Side-chain replacements in a minibinder against a Sel1 repeat protein

The target is a Sel1 repeat family protein from Pseudomonadota, possibly a single domain: MSLVSDTESENNEIKKAIDIVSQAFSDKDYGTALTLLKPLADLGIGEALGMLGLAYKTGSGVEPDGIKAVELLQKAVELGDVLAARNLALLYQFGMSNVEQNSEASKKYHQIAQKMGAKYGEFD

The starting binder has 90 residues: MDPPDPASLEFDFNLLYNKYKREGKEAKAKFIGYIMDELGPYLPNHPEKMKEIYELAKSFSDEDLKNPKIKKELKEYLEEVKKELEEEDQ

Here is the predicted structure of the unmutated complex.
Amino acid sequence: MSLVSDTESENNEIKKAIDIVSQAFSDKDYGTALTLLKPLADLGIGEALGMLGLAYKTGSGVEPDGIKAVELLQKAVELGDVLAARNLALLYQFGMSNVEQNSEASKKYHQIAQKMGAKYGEFD
Amino acid sequence: MDPPDPASLEFDFNLLYNKYKREGKEAKAKFIGYIMDELGPYLPNHPEKMKEIYELAKSFSDEDLKNPKIKKELKEYLEEVKKELEEEDQ
Repeated sequence: MSLVSDTESENNEIKKAIDIVSQAFSDKDYGTALTLLKPLADLGIGEALGMLGLAYKTGSGVEPDGIKAVELLQKAVELGDVLAARNLALLYQFGMSNVEQNSEASKKYHQIAQKMGAKYGEFD
Repeated sequence: MDPPDPASLEFDFNLLYNKYKREGKEAKAKFIGYIMDELGPYLPNHPEKMKEIYELAKSFSDEDLKNPKIKKELKEYLEEVKKELEEEDQ
């Protein structure tokens, strides 16, 4: 077996898995979505970390957990996920049962999201 | 039908952004980002409006959203929505 062939196949499988996870969340099939998502987040896939953090923020298939949401979303921000920064800004704006509302943190992540969004251009 | 769920819709906005980015529909992705930046602080408190704005975002083509006239009209409309939601939250 060739390691190069296995690596290319693994990259294609990861991309396909992200697509399946996205469709499963869209279909509200949280069982399928989370089963596939957790290993991807463990691999350090930024979008997967952002999706898992959002799932804990919104209670989508898991019990809401603000501490877990913040941890996962912060990791996703470090990997360049613009949505994670936006979601952290909203999380701190409203707070959660185990994360106090924090206007200063909310403003910080909003500014981070704006800077990251400028990398891709703005709607204006 | 069931009432709109803000948590589910919040997730749906995120999924839509990433979908458009992967499809190379940059103008659509930017429009979702603009909505989340400008209305994200308000929409979860207004689930019916949140659903309405989600469906609005899906209704434009990538080509439409490159048109400066359409962009201007959408920005003006969304600014009016933002003002309405700010007043309701007071």

The binder's first helix lies along target Phe25, Leu54 and Leu83, among charged residues such as Asp19, Glu47 and Lys57. Its second helix passes target Arg86 and Leu90, and joins later helices around target Phe123. All structures here are modeled, and every effect on binding is an estimate untested by experiment.

Each trial alters the current lead, meaning the best design so far, and its replacements are kept only if it comes out ahead. Replaced residues are always the binder's, and the residues they touch are the target's.

Trial 1 changes Gly33 to Tyr in the second helix, where glycine only grazes Arg86. Predicted binding is stronger, making this the current lead. The ring rests against target Leu83 and Arg86, probably filling space that glycine leaves empty.

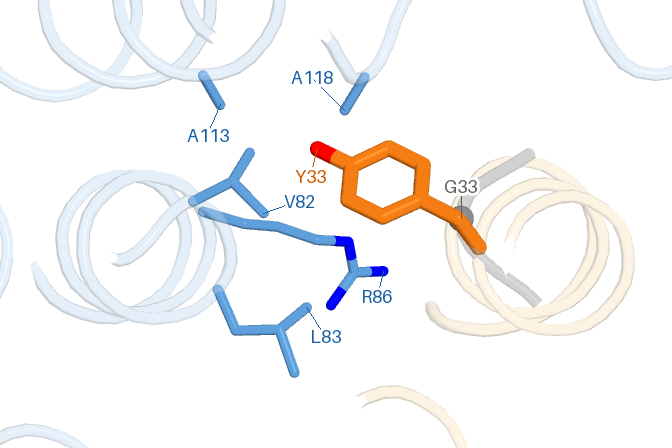
Gly33 to Tyr near target Leu83 and Arg86, with the old side chain gray, the new one orange and target residues blue. These views use one predicted model apiece and draw its polar contacts as dashes; the text goes by what most predictions agree on, which may be fewer bonds.

Trial 2 changes Asn14 to Gly in the first helix. The asparagine lies against Leu54 and Leu83 and hydrogen-bonds to Asn87. The variant comes out far behind in the prediction. Glycine keeps only a faint contact with Leu83, so the lost packing and hydrogen bond are likely causes, perhaps along with a less stable helix.

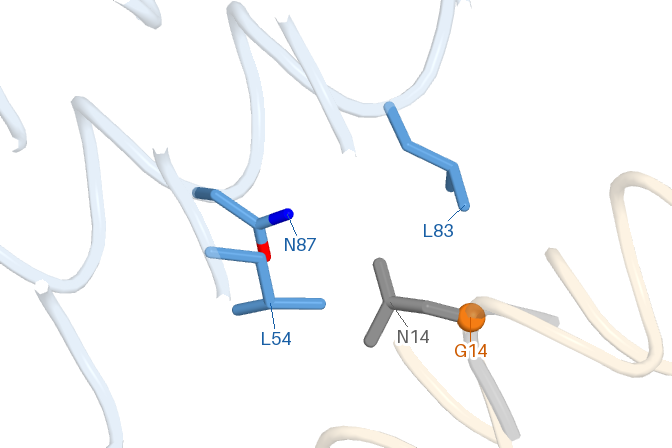
Asn14 to Gly beside target Leu54, Leu83 and Asn87.

Trial 3 combines Ala7 to Asp, Leu15 to Phe, Arg22 to Ser and Leu65 to Met. Ala7 touches Thr58, Leu15 touches Ser22 and Leu65 touches Phe123, while Arg22 meets Lys15 and Ile18 and forms salt bridges with Asp19 and Glu47. Predicted binding is much weaker. The new serine only hydrogen-bonds to Asp19, whereas the other replacements keep their partners. The lost salt bridges are the natural suspect, though not tested alone.

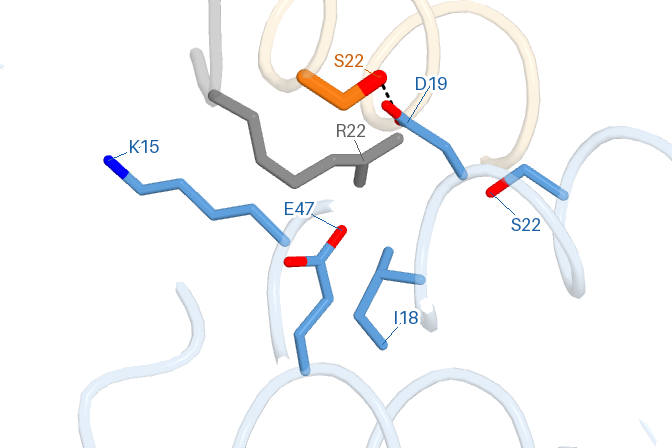
Arg22 to Ser near target Lys15, Ile18, Asp19 and Glu47.

Trial 4 changes Tyr33 to Arg and Met36 to Leu. Both old residues contact Arg86, and the tyrosine also covers Leu83. This pair comes out behind in the prediction. Arg33 gains a salt bridge to Glu122 and a hydrogen bond to the Ala113 backbone, and Leu36 shifts to Leu83. These apparently fail to compensate for leaving target Arg86.

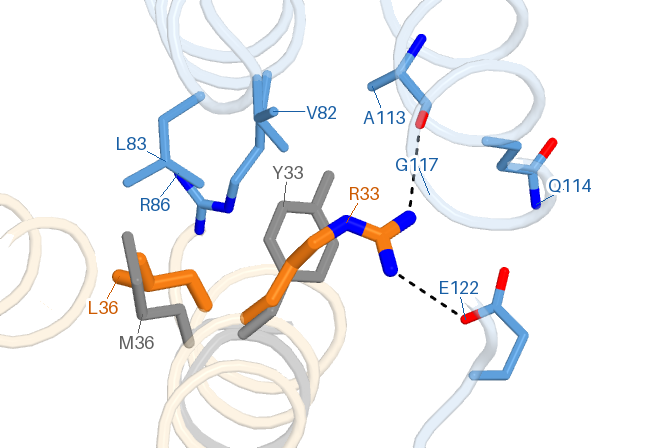
Tyr33 to Arg and Met36 to Leu among target Leu83, Arg86, Ala113 and Glu122.

Trial 5 makes two first-helix replacements, Ser8 to Glu and Tyr17 to Phe. The serine skims Lys28 and Tyr30, and the tyrosine sits on Val82 and Leu83. Predicted binding is stronger, and both are kept. Glu8 leans on Lys28, Phe17 adds Tyr120, and binder Asp12 regains a salt bridge to Lys28. Without its hydroxyl, the ring may suit this nonpolar patch better, but either replacement could be responsible.

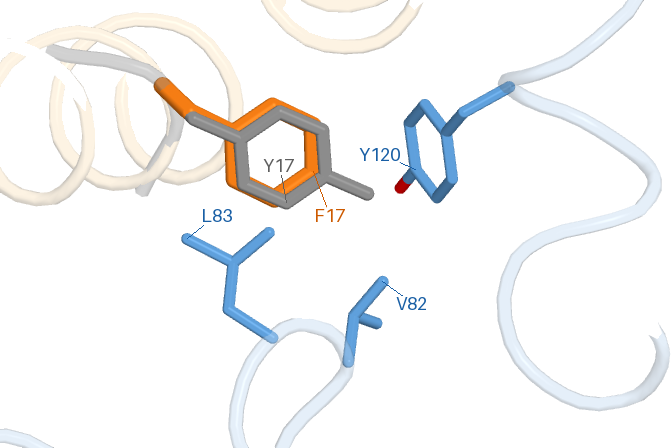
Tyr17 to Phe with target Val82, Leu83 and Tyr120.

Trial 6 changes Phe11 to Met and Asn18 to Arg. The phenylalanine contacts Phe25, Met51, Leu54, Ala55 and Ser60, and the asparagine touches Glu47. The design comes out ahead in the prediction and becomes the current lead. Met11 retains Phe25, Leu54 and Ala55, while Arg18 stretches along Met51 and Leu83 and pairs with Glu47 and Asp81. A long, positive side chain plausibly suits this mix of nonpolar and acidic surface, although its contribution is not isolated.

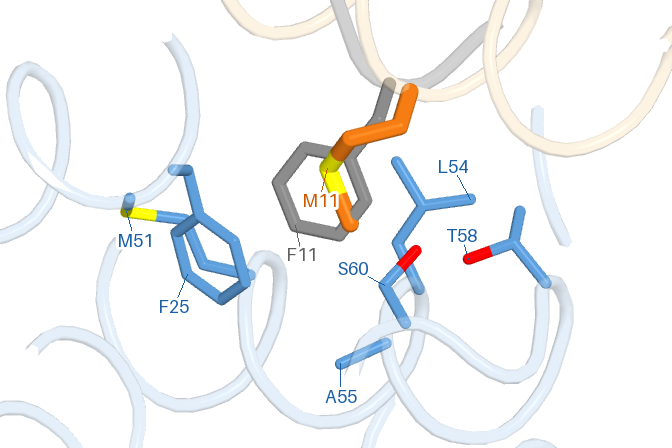
Phe11 to Met among target Phe25, Met51, Leu54 and Ala55.

Trial 7 changes Pro44 to Ile, where the second helix touches Phe94. Predicted binding is essentially unchanged. Isoleucine meets the same ring, apparently trading one nonpolar contact for an equivalent one.

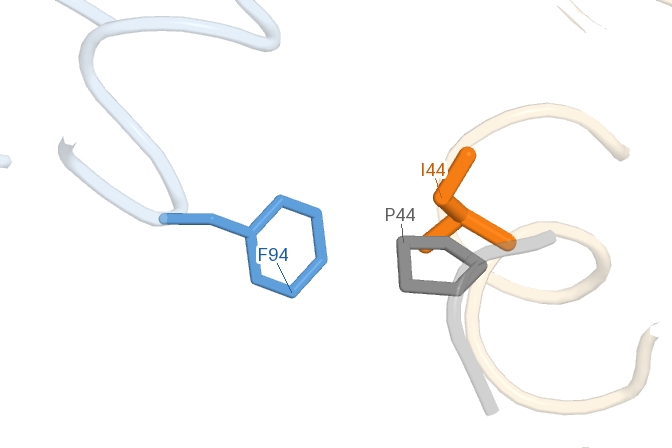
Pro44 to Ile next to target Phe94.

Trial 8 pairs Pro41 to Thr with Lys71 to Tyr. The proline rests on Leu90, and the lysine, in the fifth helix, contacts Phe123 and hydrogen-bonds to the Asp124 backbone. The prediction puts the variant about level with the current lead. Thr41 hydrogen-bonds to Gln93 and Tyr71 keeps Phe123, but binder Tyr34, Leu65 and Leu74 lose that ring. Gains and losses may cancel.

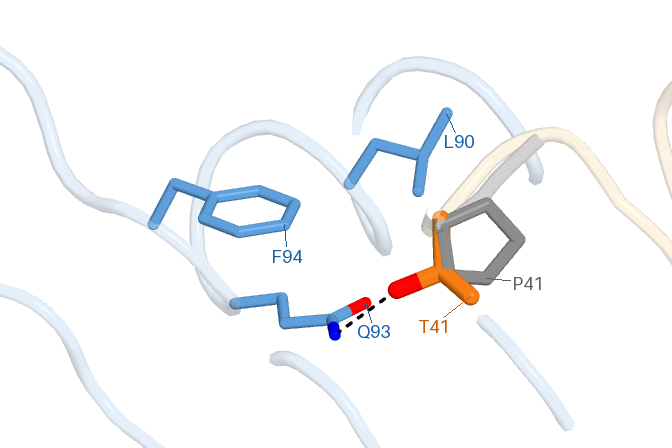
Pro41 to Thr near target Leu90, Gln93 and Phe94.

Trial 9 returns Glu8 to Ser. In the current lead, the glutamate hardly reaches Lys28 and Tyr30. Little changes in predicted binding, so Glu8 stays. Serine hydrogen-bonds to Lys28, but the position seems tolerant, which hints that Phe17 matters more in trial 5.

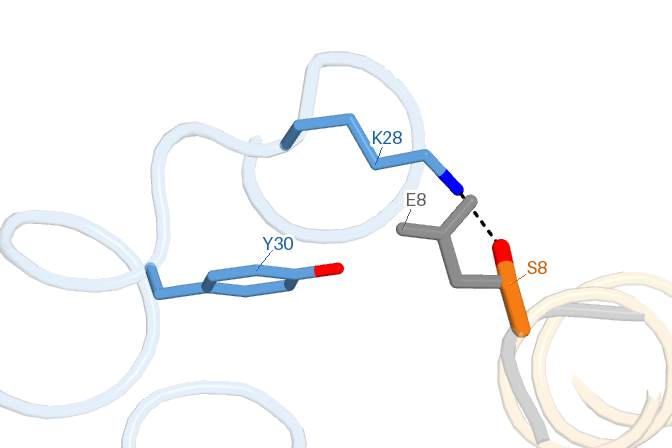
Glu8 to Ser beside target Lys28 and Tyr30.

Trial 10 changes Asn14 to Phe and Arg22 to Ser. The asparagine bonds to Asn87 beside Leu54 and Leu83, and the arginine pairs with Asp19 and bonds to target Ser22. Predicted binding is weaker. Phe14 keeps both leucines and adds Met51 but loses Asn87, while the new serine offers Asp19 only a hydrogen bond. Extra nonpolar contact seems a poor substitute for these polar interactions.

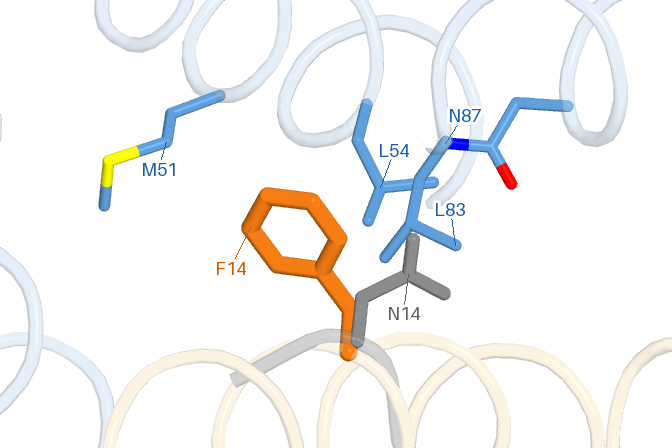
Asn14 to Phe with target Met51, Leu54, Leu83 and Asn87.

Trial 11 combines Ala7 to Asn, Lys21 to Arg, Pro41 to Ala and Pro44 to Leu. Ala7 touches Thr58, Lys21 brushes Val82 and Tyr120, and the prolines meet Leu90 and Phe94 respectively. The set comes out ahead in the prediction, and all four carry forward. Asn7 stays on Thr58, Arg21 settles against Tyr120, Ala41 meets Phe94, and Leu44 spans Leu90 and Phe94. Fuller coverage of these nonpolar side chains may explain the gain, with no single replacement clearly responsible.

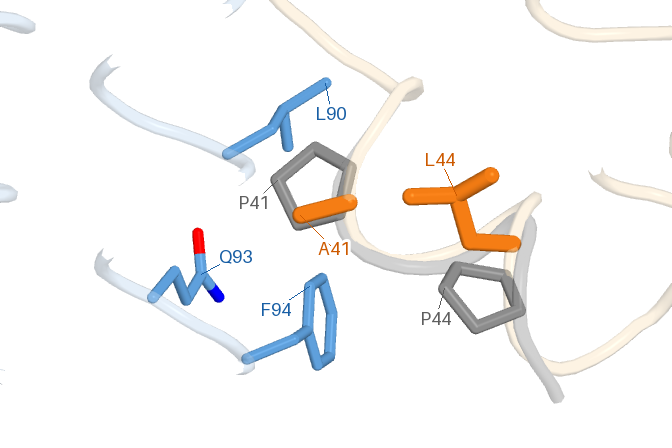
Pro41 to Ala and Pro44 to Leu near target Leu90, Gln93 and Phe94.

Trial 12 reverts Met11 to Phe and Phe17 to Tyr. Met11 contacts Phe25, Leu54 and Ala55, and Phe17 contacts Val82, Leu83 and Tyr120. The prediction is roughly a tie. Phe11 adds Ser60, while Tyr17 keeps only Leu83. Unless the effects offset each other, both positions accept either residue, which tempers the case for Phe17 and points toward Arg18 in trial 6.

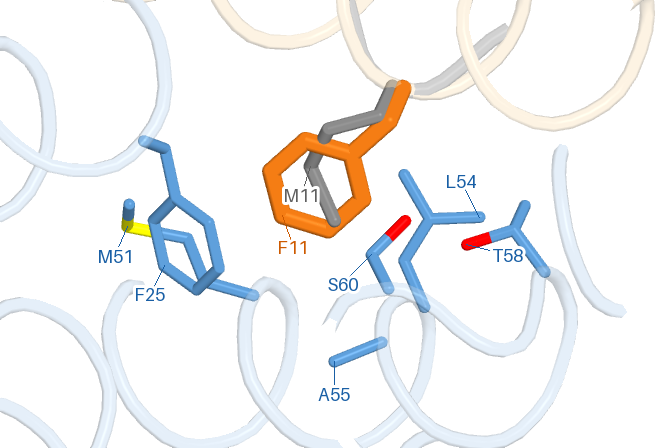
Met11 to Phe among target Phe25, Leu54, Ala55 and Ser60.

Trial 13 changes Arg22 to Pro and Ala27 to Arg. Arg22 lies on Ile18, pairs with Asp19 and Glu47 and bonds to target Ser22, while Ala27 scarcely reaches Phe123. The result falls behind in the prediction. Pro22 touches only Lys15, and Arg27 finds no lasting partner. Losing the salt bridges probably hurts, and proline may also strain the helix.

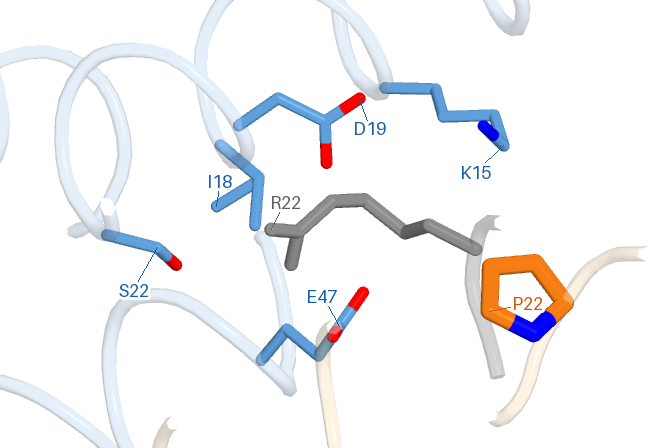
Arg22 to Pro near target Lys15, Asp19, Ser22 and Glu47.

Trial 14 changes Glu10 to Asp, Leu15 to Phe, Arg18 to Pro and Arg21 to Met. Glu10 pairs with Lys57 and touches Leu54 and Thr58, Leu15 meets Ser22 and Phe25, Arg18 bridges Glu47 and Asp81, and Arg21 rests on Tyr120. Predicted binding is far weaker. Asp10 keeps only its salt bridge, Phe15 adds Met51, and Met21 stays on Tyr120. Pro18 still touches Glu47 but loses both salt bridges and probably distorts the first helix, making it the likeliest cause.

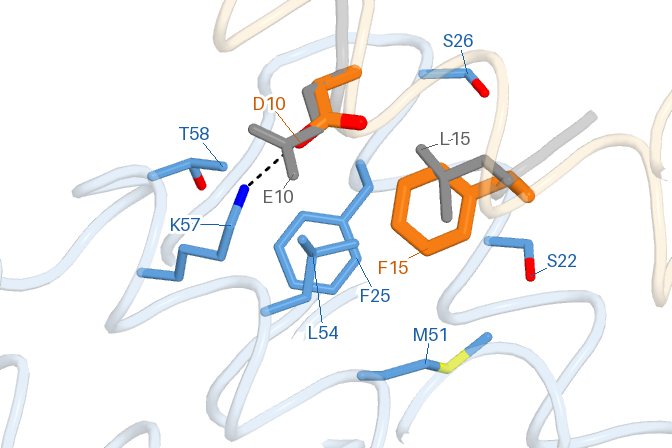
Glu10 to Asp and Leu15 to Phe with target Phe25, Met51, Leu54 and Lys57.

Trial 15 changes Phe17 to Leu and Ala29 to Val. Both old residues touch Tyr120, and the ring also covers Val82 and Leu83. The pair comes out behind in the prediction. Leu17 reaches only Leu83, Val29 has no stable contact, and binder Tyr33 loses a hydrogen bond to the Ala113 backbone. Thinner coverage of this patch is the probable reason.

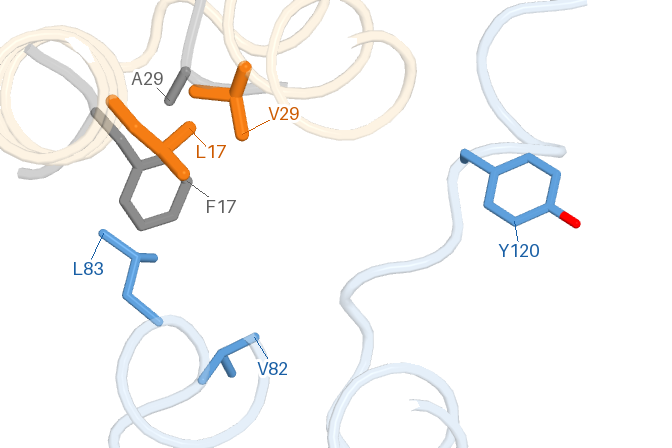
Phe17 to Leu and Ala29 to Val beside target Val82, Leu83 and Tyr120.

Trial 16 changes Glu8 to Arg, at the fringe of target Lys28 and Tyr30. Predicted binding holds about steady. Arginine lies against Lys28 and hydrogen-bonds to Tyr30 and the backbone of Phe25 and Ser26. However, binder Asp12 loses its salt bridge to Lys28, possibly offsetting the new bonds.

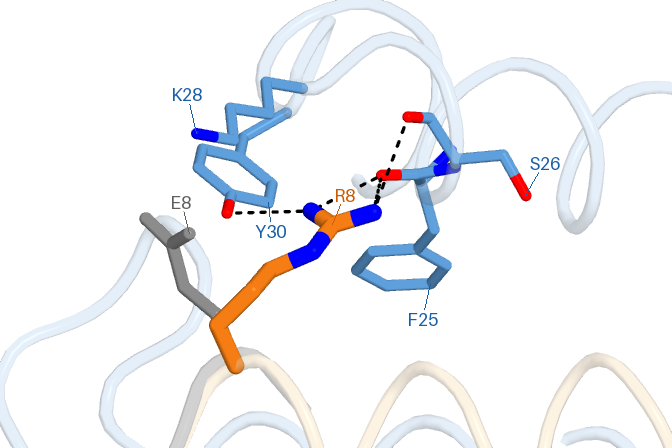
Glu8 to Arg near target Phe25, Ser26, Lys28 and Tyr30.

Trial 17 combines Ala27 to Asp, Tyr33 to Lys, Met36 to Leu and Glu80 to Lys. Ala27 grazes Phe123, Tyr33 contacts Leu83, Ala113 and Gly117, Met36 bonds through its backbone to Arg86, and Glu80 has no regular partner. Neither design pulls ahead in the prediction. Lys33 meets Val82, the other replacements make little or no contact, and binder Glu26 gains a hydrogen bond to Tyr120. The contacts do not readily explain why losing Tyr33 is tolerated here, unlike in trial 4.

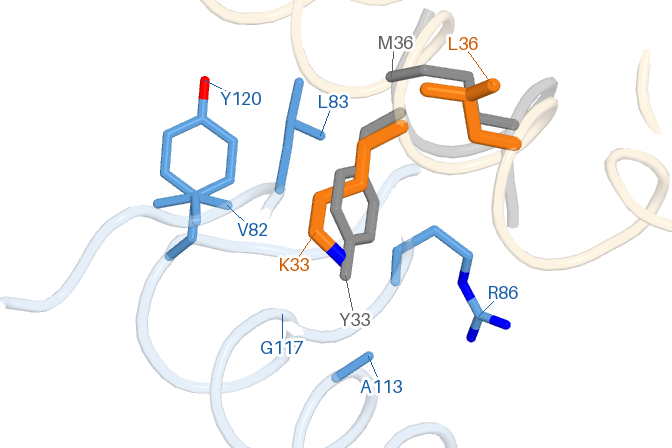
Tyr33 to Lys and Met36 to Leu among target Val82, Leu83, Arg86 and Tyr120.

The best design overall comes from trial 11 and also carries the replacements from trials 1, 5 and 6. It has a confidently modeled interface, and its predicted binding is far stronger than the starting binder's.

Its sequence is: MDPPDPNELEMDFNLLFRKYRREGKEAKAKFIYYIMDELGAYLLNHPEKMKEIYELAKSFSDEDLKNPKIKKELKEYLEEVKKELEEEDQ

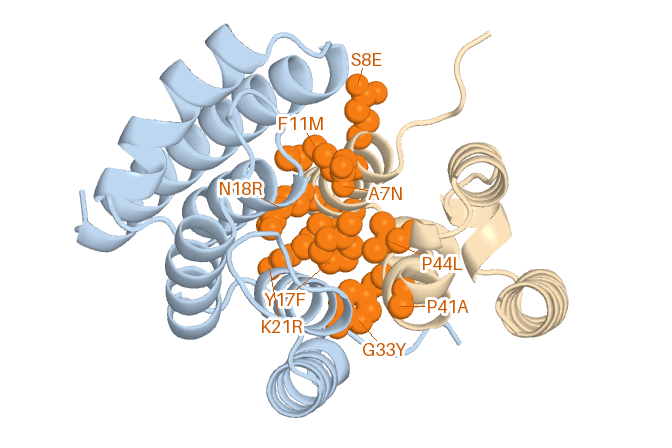
The final complex, with the target pale blue, the binder pale orange and side chains that differ from the start as orange spheres.

The predictions favor a first helix with Asn14 bonding to target Asn87, and with Arg18 and Arg22 facing target Asp19, Glu47 and Asp81. Around these polar anchors they favor nonpolar packing: Met or Phe at binder position 11 against target Phe25 and Leu54, and an aromatic ring at 17 over target Leu83. In the second helix, Tyr beats Gly at 33, though it is not indispensable. The best model also covers target Leu90 and Phe94 with Ala41 and Leu44, meets target Tyr120 with Arg21 and Ala29, and surrounds target Phe123 with aromatic and long aliphatic side chains.

Binder position 8 accepts Ser, Glu or Arg, so extra hydrogen bonds there bring no clear predicted gain. The predictions argue against giving up Asn14 or the arginines at 18 and 22, putting proline at those arginine positions, and combining a smaller residue at 17 with a bulkier one at 29, although most of this evidence comes from replacements made together.